A surface made of exposed β-strands asks two things of a binder: polar partners for its backbone groups, and side chains that suit the residues projecting from the sheet. On this phage tail terminator family protein from Aerococcus, those residues were a mixture of hydrophobic, aromatic and charged ones, so burying greasy surface had to be reconciled with accommodating nearby charges.

The target sequence was: MDLTLSIINELASLFPDNTFYQEQMEQGFSEPCFYVYPISATQDPLLTTRNYRKRLYCATWFPDTSLDTTMEQLETMSDRLMNEFKFLHDDKLHILSKDLKVQDGVIVMTFSIRYVIKEVPDESTKMQDLTEKGELKNG

The starting design, a 67-residue minibinder, was: SKYEILPTEDDENGNYVVLDEDDGEIIAQSFNEEAISSLSDYDAELIEVKKISDGETAYIFRVKKKQ

This is the structural model for those sequences.
Amino acid sequence: MDLTLSIINELASLFPDNTFYQEQMEQGFSEPCFYVYPISATQDPLLTTRNYRKRLYCATWFPDTSLDTTMEQLETMSDRLMNEFKFLHDDKLHILSKDLKVQDGVIVMTFSIRYVIKEVPDESTKMQDLTEKGELKNG
Amino acid sequence: SKYEILPTEDDENGNYVVLDEDDGEIIAQSFNEEAISSLSDYDAELIEVKKISDGETAYIFRVKKKQ
């Protein structure tokens, strides 16, 4: 399961005056904005239908360059991201291993999220099993 | 088939524990063997130690809620 939208929702809660993108736009971004995308994922099997998944994400932040305060904006946003972006409240998952760098006038922050994902049978499968069992007792 | 992310339980010390149900039993999974102690409402029996990629170790417990 991809968590990009959950990450955006959490960031939007913290920074409601920003625009949020999941895709690069041909006409450019509206500033200030976040661009959020997945980088990689690993998965290891656990007990039965459970899998341990670790995902690496990037959030890039573009300051409002129409203001002559870019360095101040970068410093302020860096602090807030490190201090406040710690948890995905919608999913109850912790933000781990944050690495924040300023590159070419933008913030580039990578971080990881880990979770256990489980395969659960569909409701139609459960109904089919009950029907088959109920029909075996004509005798 | 559906896929569900299992809820994470942390204690105040930042230990990571996942609780779930498997065939009527409650299973706890942790990457810190001592993290299970944060579940003071449960008795826990270690049932599996599994080496994960990147050098991490998963500890899997069968748990029973204390009476």

All structures and binding effects here were computational estimates, and only experiments could confirm them.

In the starting model, the binder's first strand paired with the target through backbone hydrogen bonds to V116, K118 and V120. Binder D20 and D22 faced the target's basic patch around R50, binder Y16 and F31 lay against target R114, and binder I52 and I60 reached target Y52 and L47, respectively. Each variant was compared with its parent, the best design up to that point.

The first variant combined T to S at position 8 with E to I at position 9, and was more likely to bind, by the model. Position 8 only grazed the target's K92 loop before and after, and position 9 had no stable contact in either form. Neighbouring binder D10 gained a backbone hydrogen bond to target H94, so the effect may have been indirect, though neither change could be credited alone. Both were carried forward.

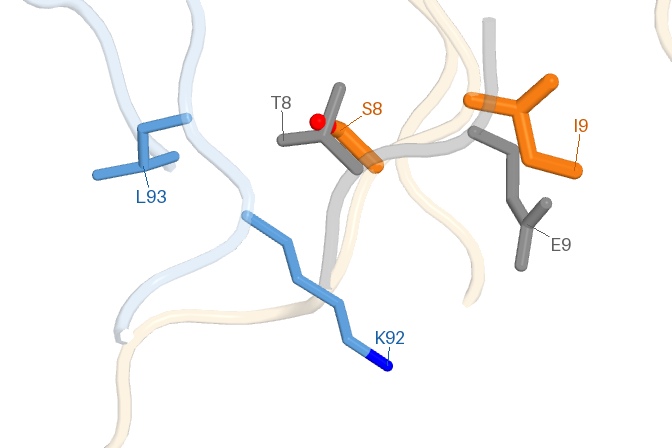
T to S at position 8 and E to I at position 9 near target K92 and L93, with old side chains gray, new ones orange and target residues blue. Only one of the repeated predictions is pictured each time, with dashes for its possible hydrogen bonds; the text goes by what most predictions agree on, which may be fewer bonds.

Changing E to I at position 48 was predicted to be harmless, with no real gain. The glutamate had only brushed target L47, whereas isoleucine packed against it. That sensible hydrophobic pairing apparently added too little to matter, and the parent stayed.

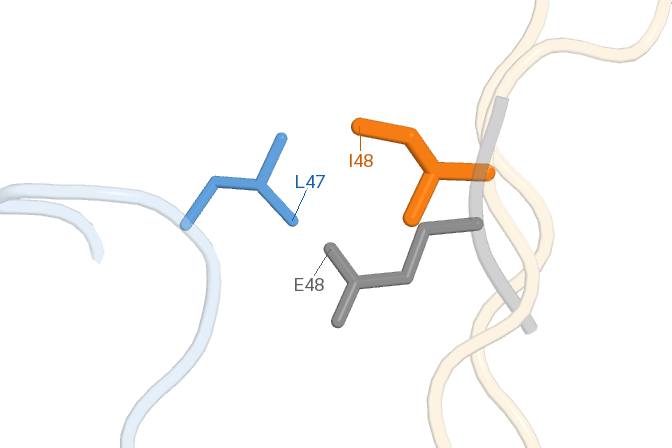
E to I at position 48, beside target L47.

I to L at position 52 was predicted to be helpful. Both isomers rested against target D44 and Y52 from the binder's fifth strand. With leucine, binder D54 took over from E56 in hydrogen bonding to that tyrosine, and binder F31 gained contact with target R114. Moving the side-chain branch away from the backbone may have let the neighbours settle differently. This variant became the parent.

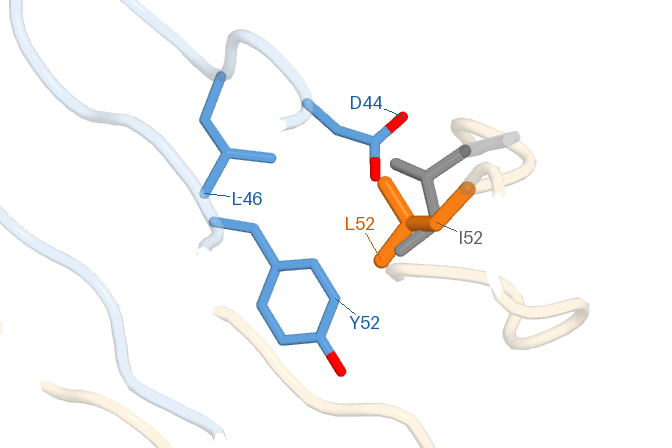
I to L at position 52, with target D44, L46 and Y52.

With L to M at position 6, the binder was less likely to bind, by the model. This residue, just past the first strand, kept its backbone bond to target V116 and its packing on V116 and K118, but no longer reached R50. Binder D10 and Y16 also lost hold of target R114. The flexible, unbranched methionine probably filled this spot less well than leucine.

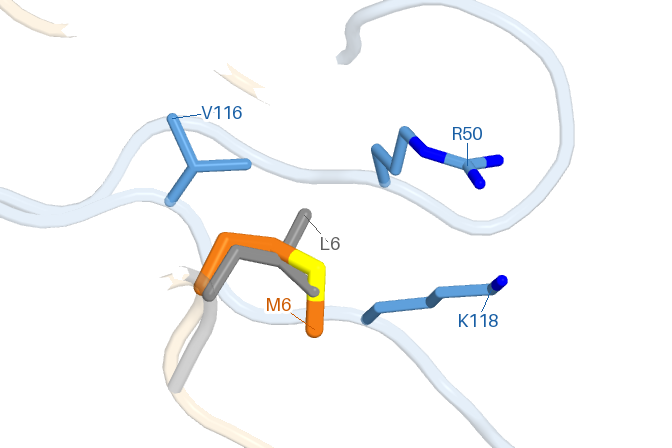
L to M at position 6, among target R50, V116 and K118.

Next came L to F at position 52, which was predicted to be harmful. The ring added target L46 to the existing contacts with D44 and Y52, but elsewhere binder L6 drew away from target R50 and K118. The bulkier side chain may have shifted the binder's seating at a cost greater than the extra packing repaid.

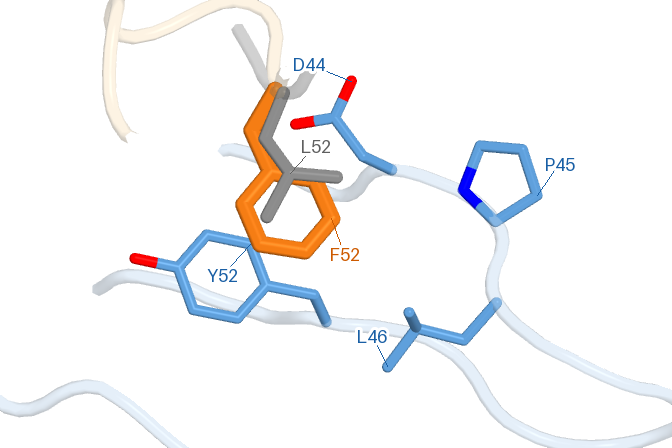
L to F at position 52, with target D44, P45, L46 and Y52.

L to V at position 52 left the design about as likely to bind, by the model. Valine still touched target D44 and Y52, while binder E56 replaced D54 as the tyrosine's partner and formed a salt bridge with target K54. A smaller aliphatic residue thus seemed acceptable, although the contacts did not explain why valine matched leucine when isoleucine had not. Leucine was retained.

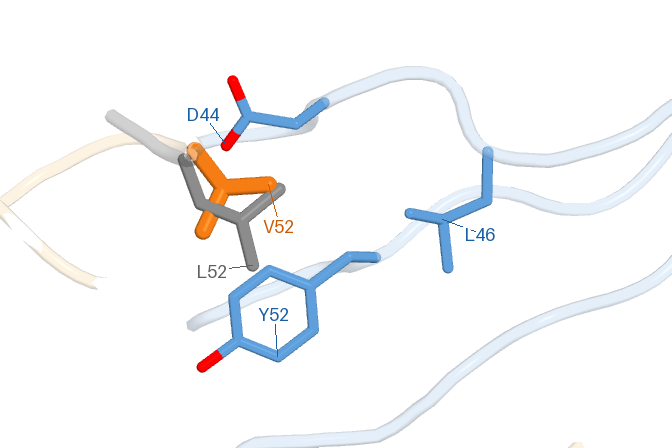
L to V at position 52, near target D44, L46 and Y52.

Replacing D with I at position 10, in the second strand, was predicted to be harmful. The aspartate had packed on target H94, made a backbone hydrogen bond to it and formed a salt bridge with target R114. Isoleucine kept only the packing. A hydrocarbon cannot complement arginine's charge, which plausibly contributed to the loss.

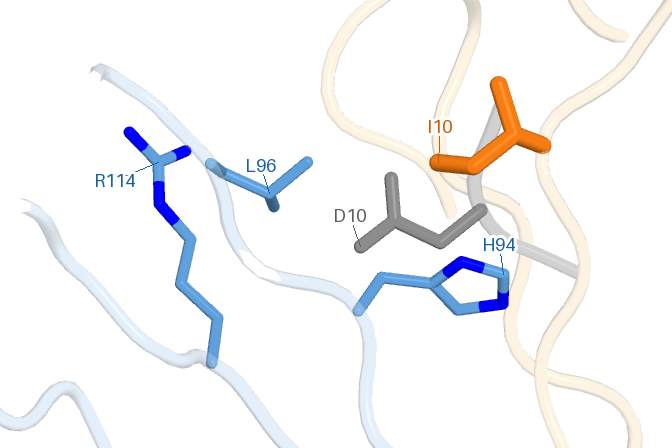
D to I at position 10, with target H94, L96 and R114.

F to L at position 31 together with L to A at position 52 made the binder far less likely to bind, by the model. The phenylalanine, in a loop, had lain against target Y52 and R114, both good partners for an aromatic ring, and leucine hardly reached either. Alanine still touched target D44 and Y52, while binder E56 lost its salt bridge to R114. Shrinking both residues probably left the area around the tyrosine underfilled, but their shares of the damage could not be separated.

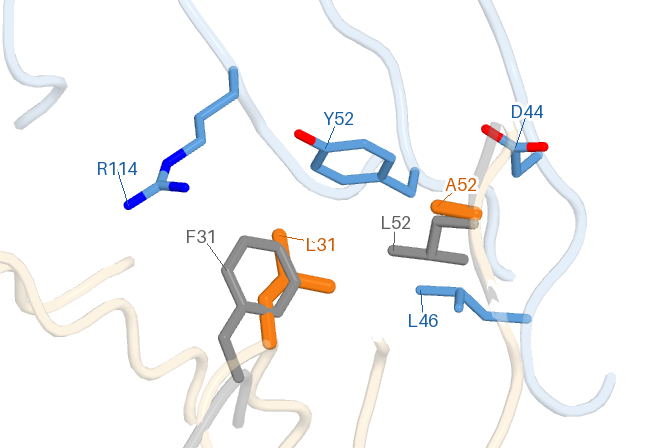
F to L at position 31 and L to A at position 52, with target D44, L46, Y52 and R114.

Another pair, K to I at position 2 and L to V at position 6, was predicted to be harmful. Both positions kept their backbone bonds to the target strand, and the isoleucine added packing on target D122. Valine, like methionine earlier, lost target R50, and binder D10 again lost its salt bridge. The resemblance pointed toward position 6, without clearing position 2.

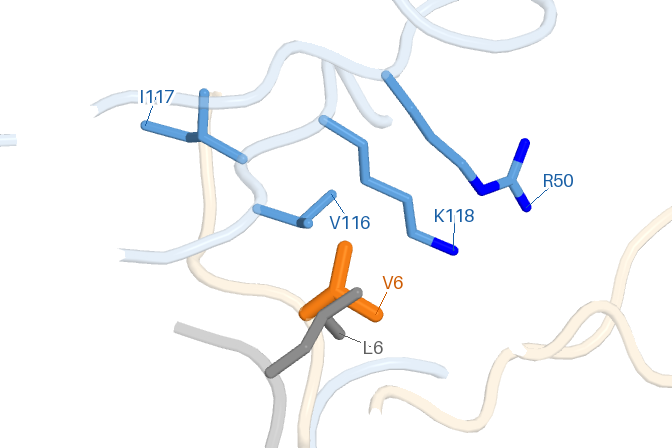
L to V at position 6, with target R50, V116, I117 and K118.

D to T at position 10 left the binder less likely to bind, by the model. Threonine stayed against target H94 but lacked the backbone bond to it and the salt bridge to R114. A small, neutral polar residue apparently could not stand in for the carboxylate.

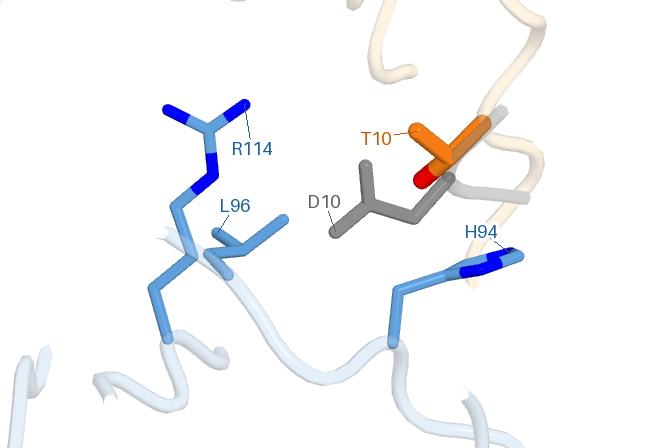
D to T at position 10, near target H94, L96 and R114.

A charge reversal, D to K at position 22, was predicted to be harmless. In this parent the aspartate only skimmed target R50 and K118, and lysine made no lasting contact, perhaps escaping repulsion by staying in solvent. Binder V17 and L19 gained contacts while D10 lost its bridge to target R114, so that bridge could evidently be traded away. The change was not kept.

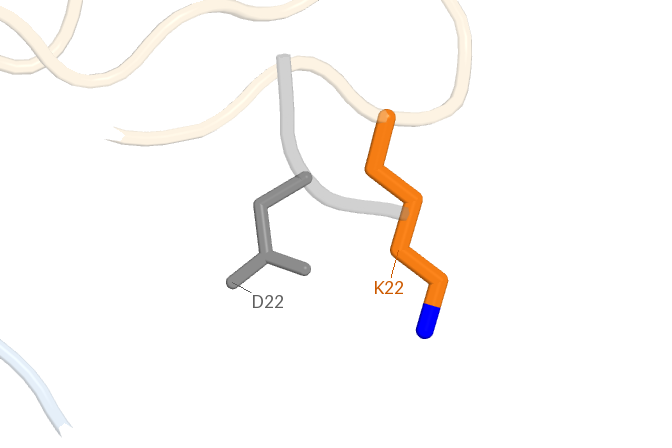
D to K at position 22, with the old binder laid onto the new pose and no target residue close enough to draw.

Lengthening D to E at position 20 also had a neutral predicted effect. The aspartate, in the third strand, had formed salt bridges with target R50 and K118. Glutamate kept R50, gave up K118 and added packing on target L47. The exchange seemed to balance out, and the parent was unchanged.

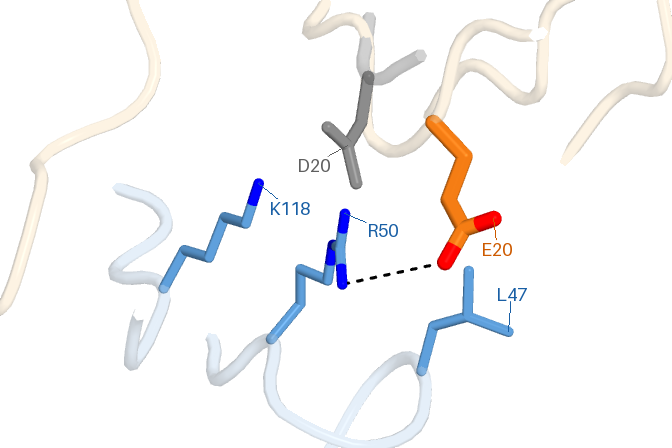
D to E at position 20, with target L47, R50 and K118.

For I to W at position 60, the prediction was harmful. Isoleucine had contacted target L47 from the sixth strand, and tryptophan spread onto L46 and R50 as well. However, binder D10 and Y16 lost target R114, and binder V18 lost target V116. The large indole may have propped the binder's sheet away from the target.

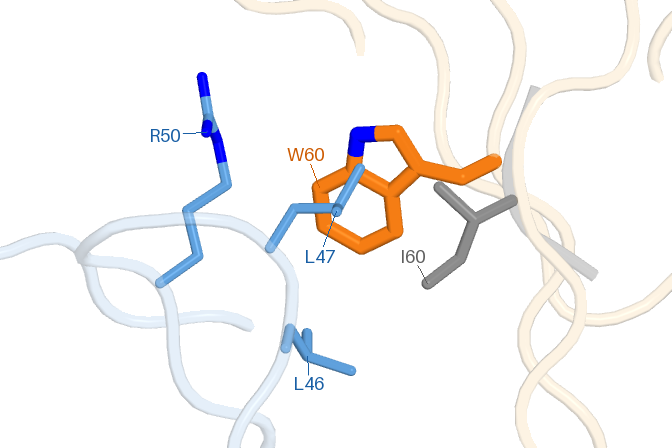
I to W at position 60, against target L46, L47 and R50.

Q to I at position 29 made the design far more likely to bind, by the model. Glutamine, in the fourth strand, had made only glancing contact with target V116. Isoleucine packed against target L46, and binder K50 gained packing on the adjacent target P45. Replacing a polar amide with a strand-favoring hydrophobic residue probably gave that leucine a well-fitting cover. This variant became the new parent.

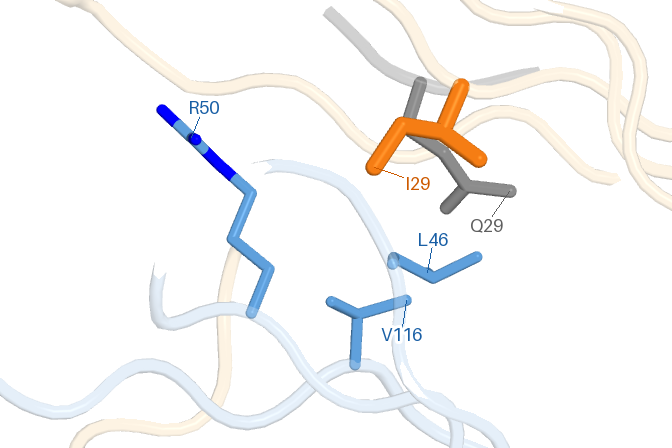
Q to I at position 29, with target L46, R50 and V116.

S to V at position 38, in the binder's helix, was predicted to be harmful. Neither residue had a persistent target contact, yet packing was lost at target P45, L47 and L93. Valine's poor helix propensity might have disturbed the fold, but the contacts offered no direct explanation.

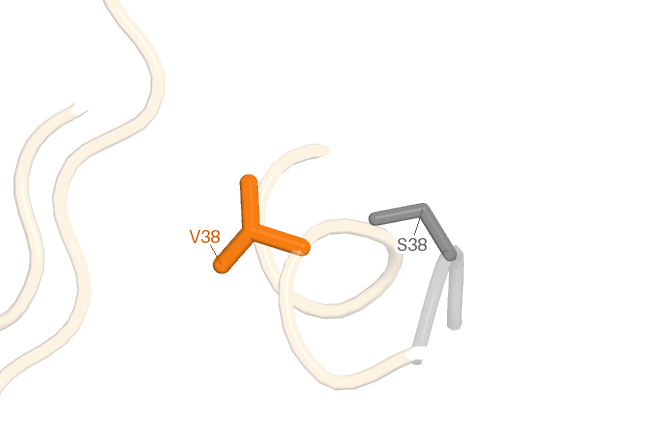
S to V at position 38, with the old binder laid onto the new pose and no target residue near enough to show.

Combining D to L at position 10 with A to V at position 58 gave a variant less likely to bind, by the model. Leucine packed on target H94 and L96 but gave up the aspartate's polar interactions. At position 58, alanine's faint contact with target L46 disappeared with valine. Either change could have contributed.

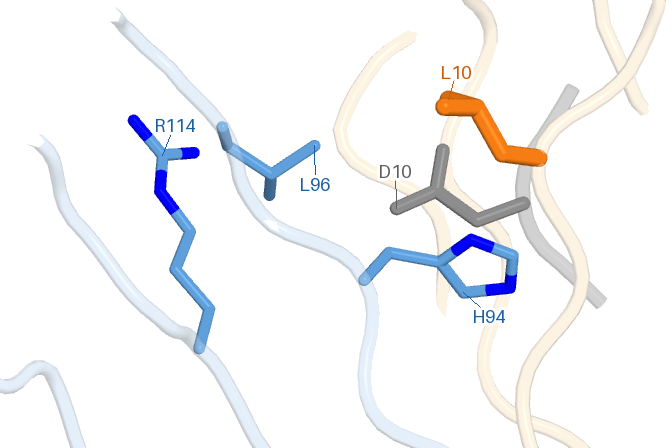
D to L at position 10, with target H94, L96 and R114.

The change of D to Y at position 22 was predicted to be harmful. In the current parent, this aspartate formed salt bridges with target R50 and K118. Tyrosine packed on target T48 instead, and binder L6 and D20 lost some packing on the basic patch. Since lysine had been tolerated in the earlier parent, the cost might have reflected the ring's bulk or the acid's greater involvement in this one.

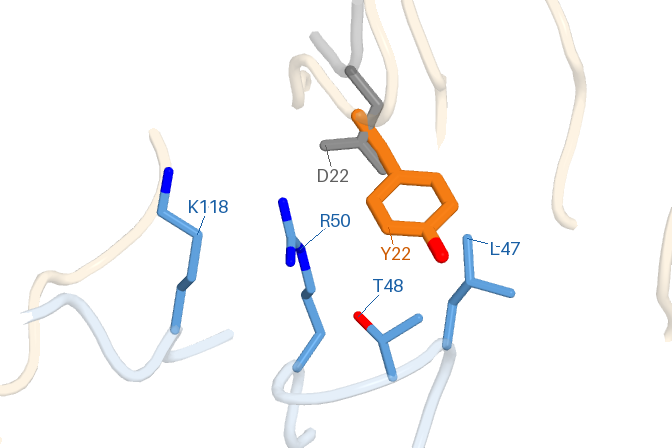
D to Y at position 22, with target L47, T48, R50 and K118.

On its own, D to L at position 10 was also predicted to be harmful, so the earlier pair had not needed the change at position 58 to lose ground. Leucine retained only packing on target H94. Binder I29 moved from target L46 to V116, and binder F31 lost target R114, suggesting that the aspartate helped position the wider interface.

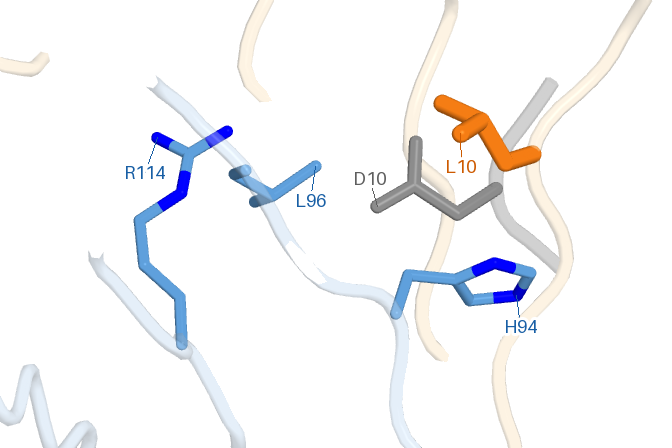
D to L at position 10 as a single change, near target H94, L96 and R114.

With Y to L at position 16, the binder was far less likely to bind, by the model. The tyrosine had packed against target R114 from the third strand, whereas leucine made only marginal contact with R114, Y115 and V116. Binder D10 lost its salt bridge too. A flat aromatic ring suits arginine through stacking and cation–π attraction, and may also have held it in place for the aspartate.

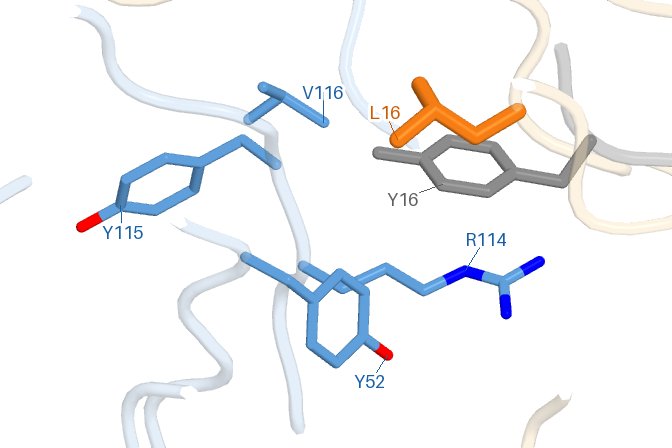
Y to L at position 16, with target Y52, R114, Y115 and V116.

The best design overall carried T to S at position 8, E to I at position 9, Q to I at position 29 and I to L at position 52. By the model, it was far more likely to bind than the start, and its interface was predicted with confidence.

Its sequence was: SKYEILPSIDDENGNYVVLDEDDGEIIAISFNEEAISSLSDYDAELIEVKKLSDGETAYIFRVKKKQ

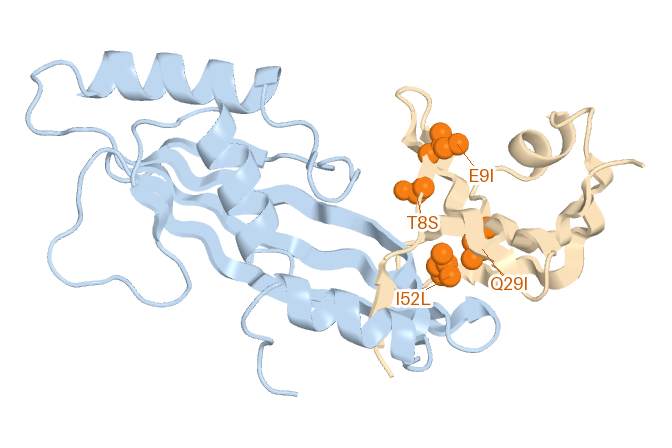
The whole final complex, with the target pale blue, the binder pale orange and side chains that differ from the start as orange spheres.

The predictions favored a binder that kept its backbone pairing with target V116, K118 and V120, with leucine at position 6. Around target R114, they favored tyrosine at binder position 16, aspartate at position 10 and, less certainly, phenylalanine at position 31. Target L46 and L47 were best served by moderate aliphatic side chains, notably isoleucine at binder positions 29 and 60, while leucine or valine at binder position 52 suited target D44 and Y52. Acids at binder positions 20 and 22 complemented target R50 and K118, though with some latitude.

The changes to avoid, by these predictions, were large rings at binder positions 22, 52 and 60, neutral replacements for D10, valine at helix position 38, and loss of the aromatic ring at position 16. Added hydrophobic contact was favored where it fitted without displacing the contacts around it.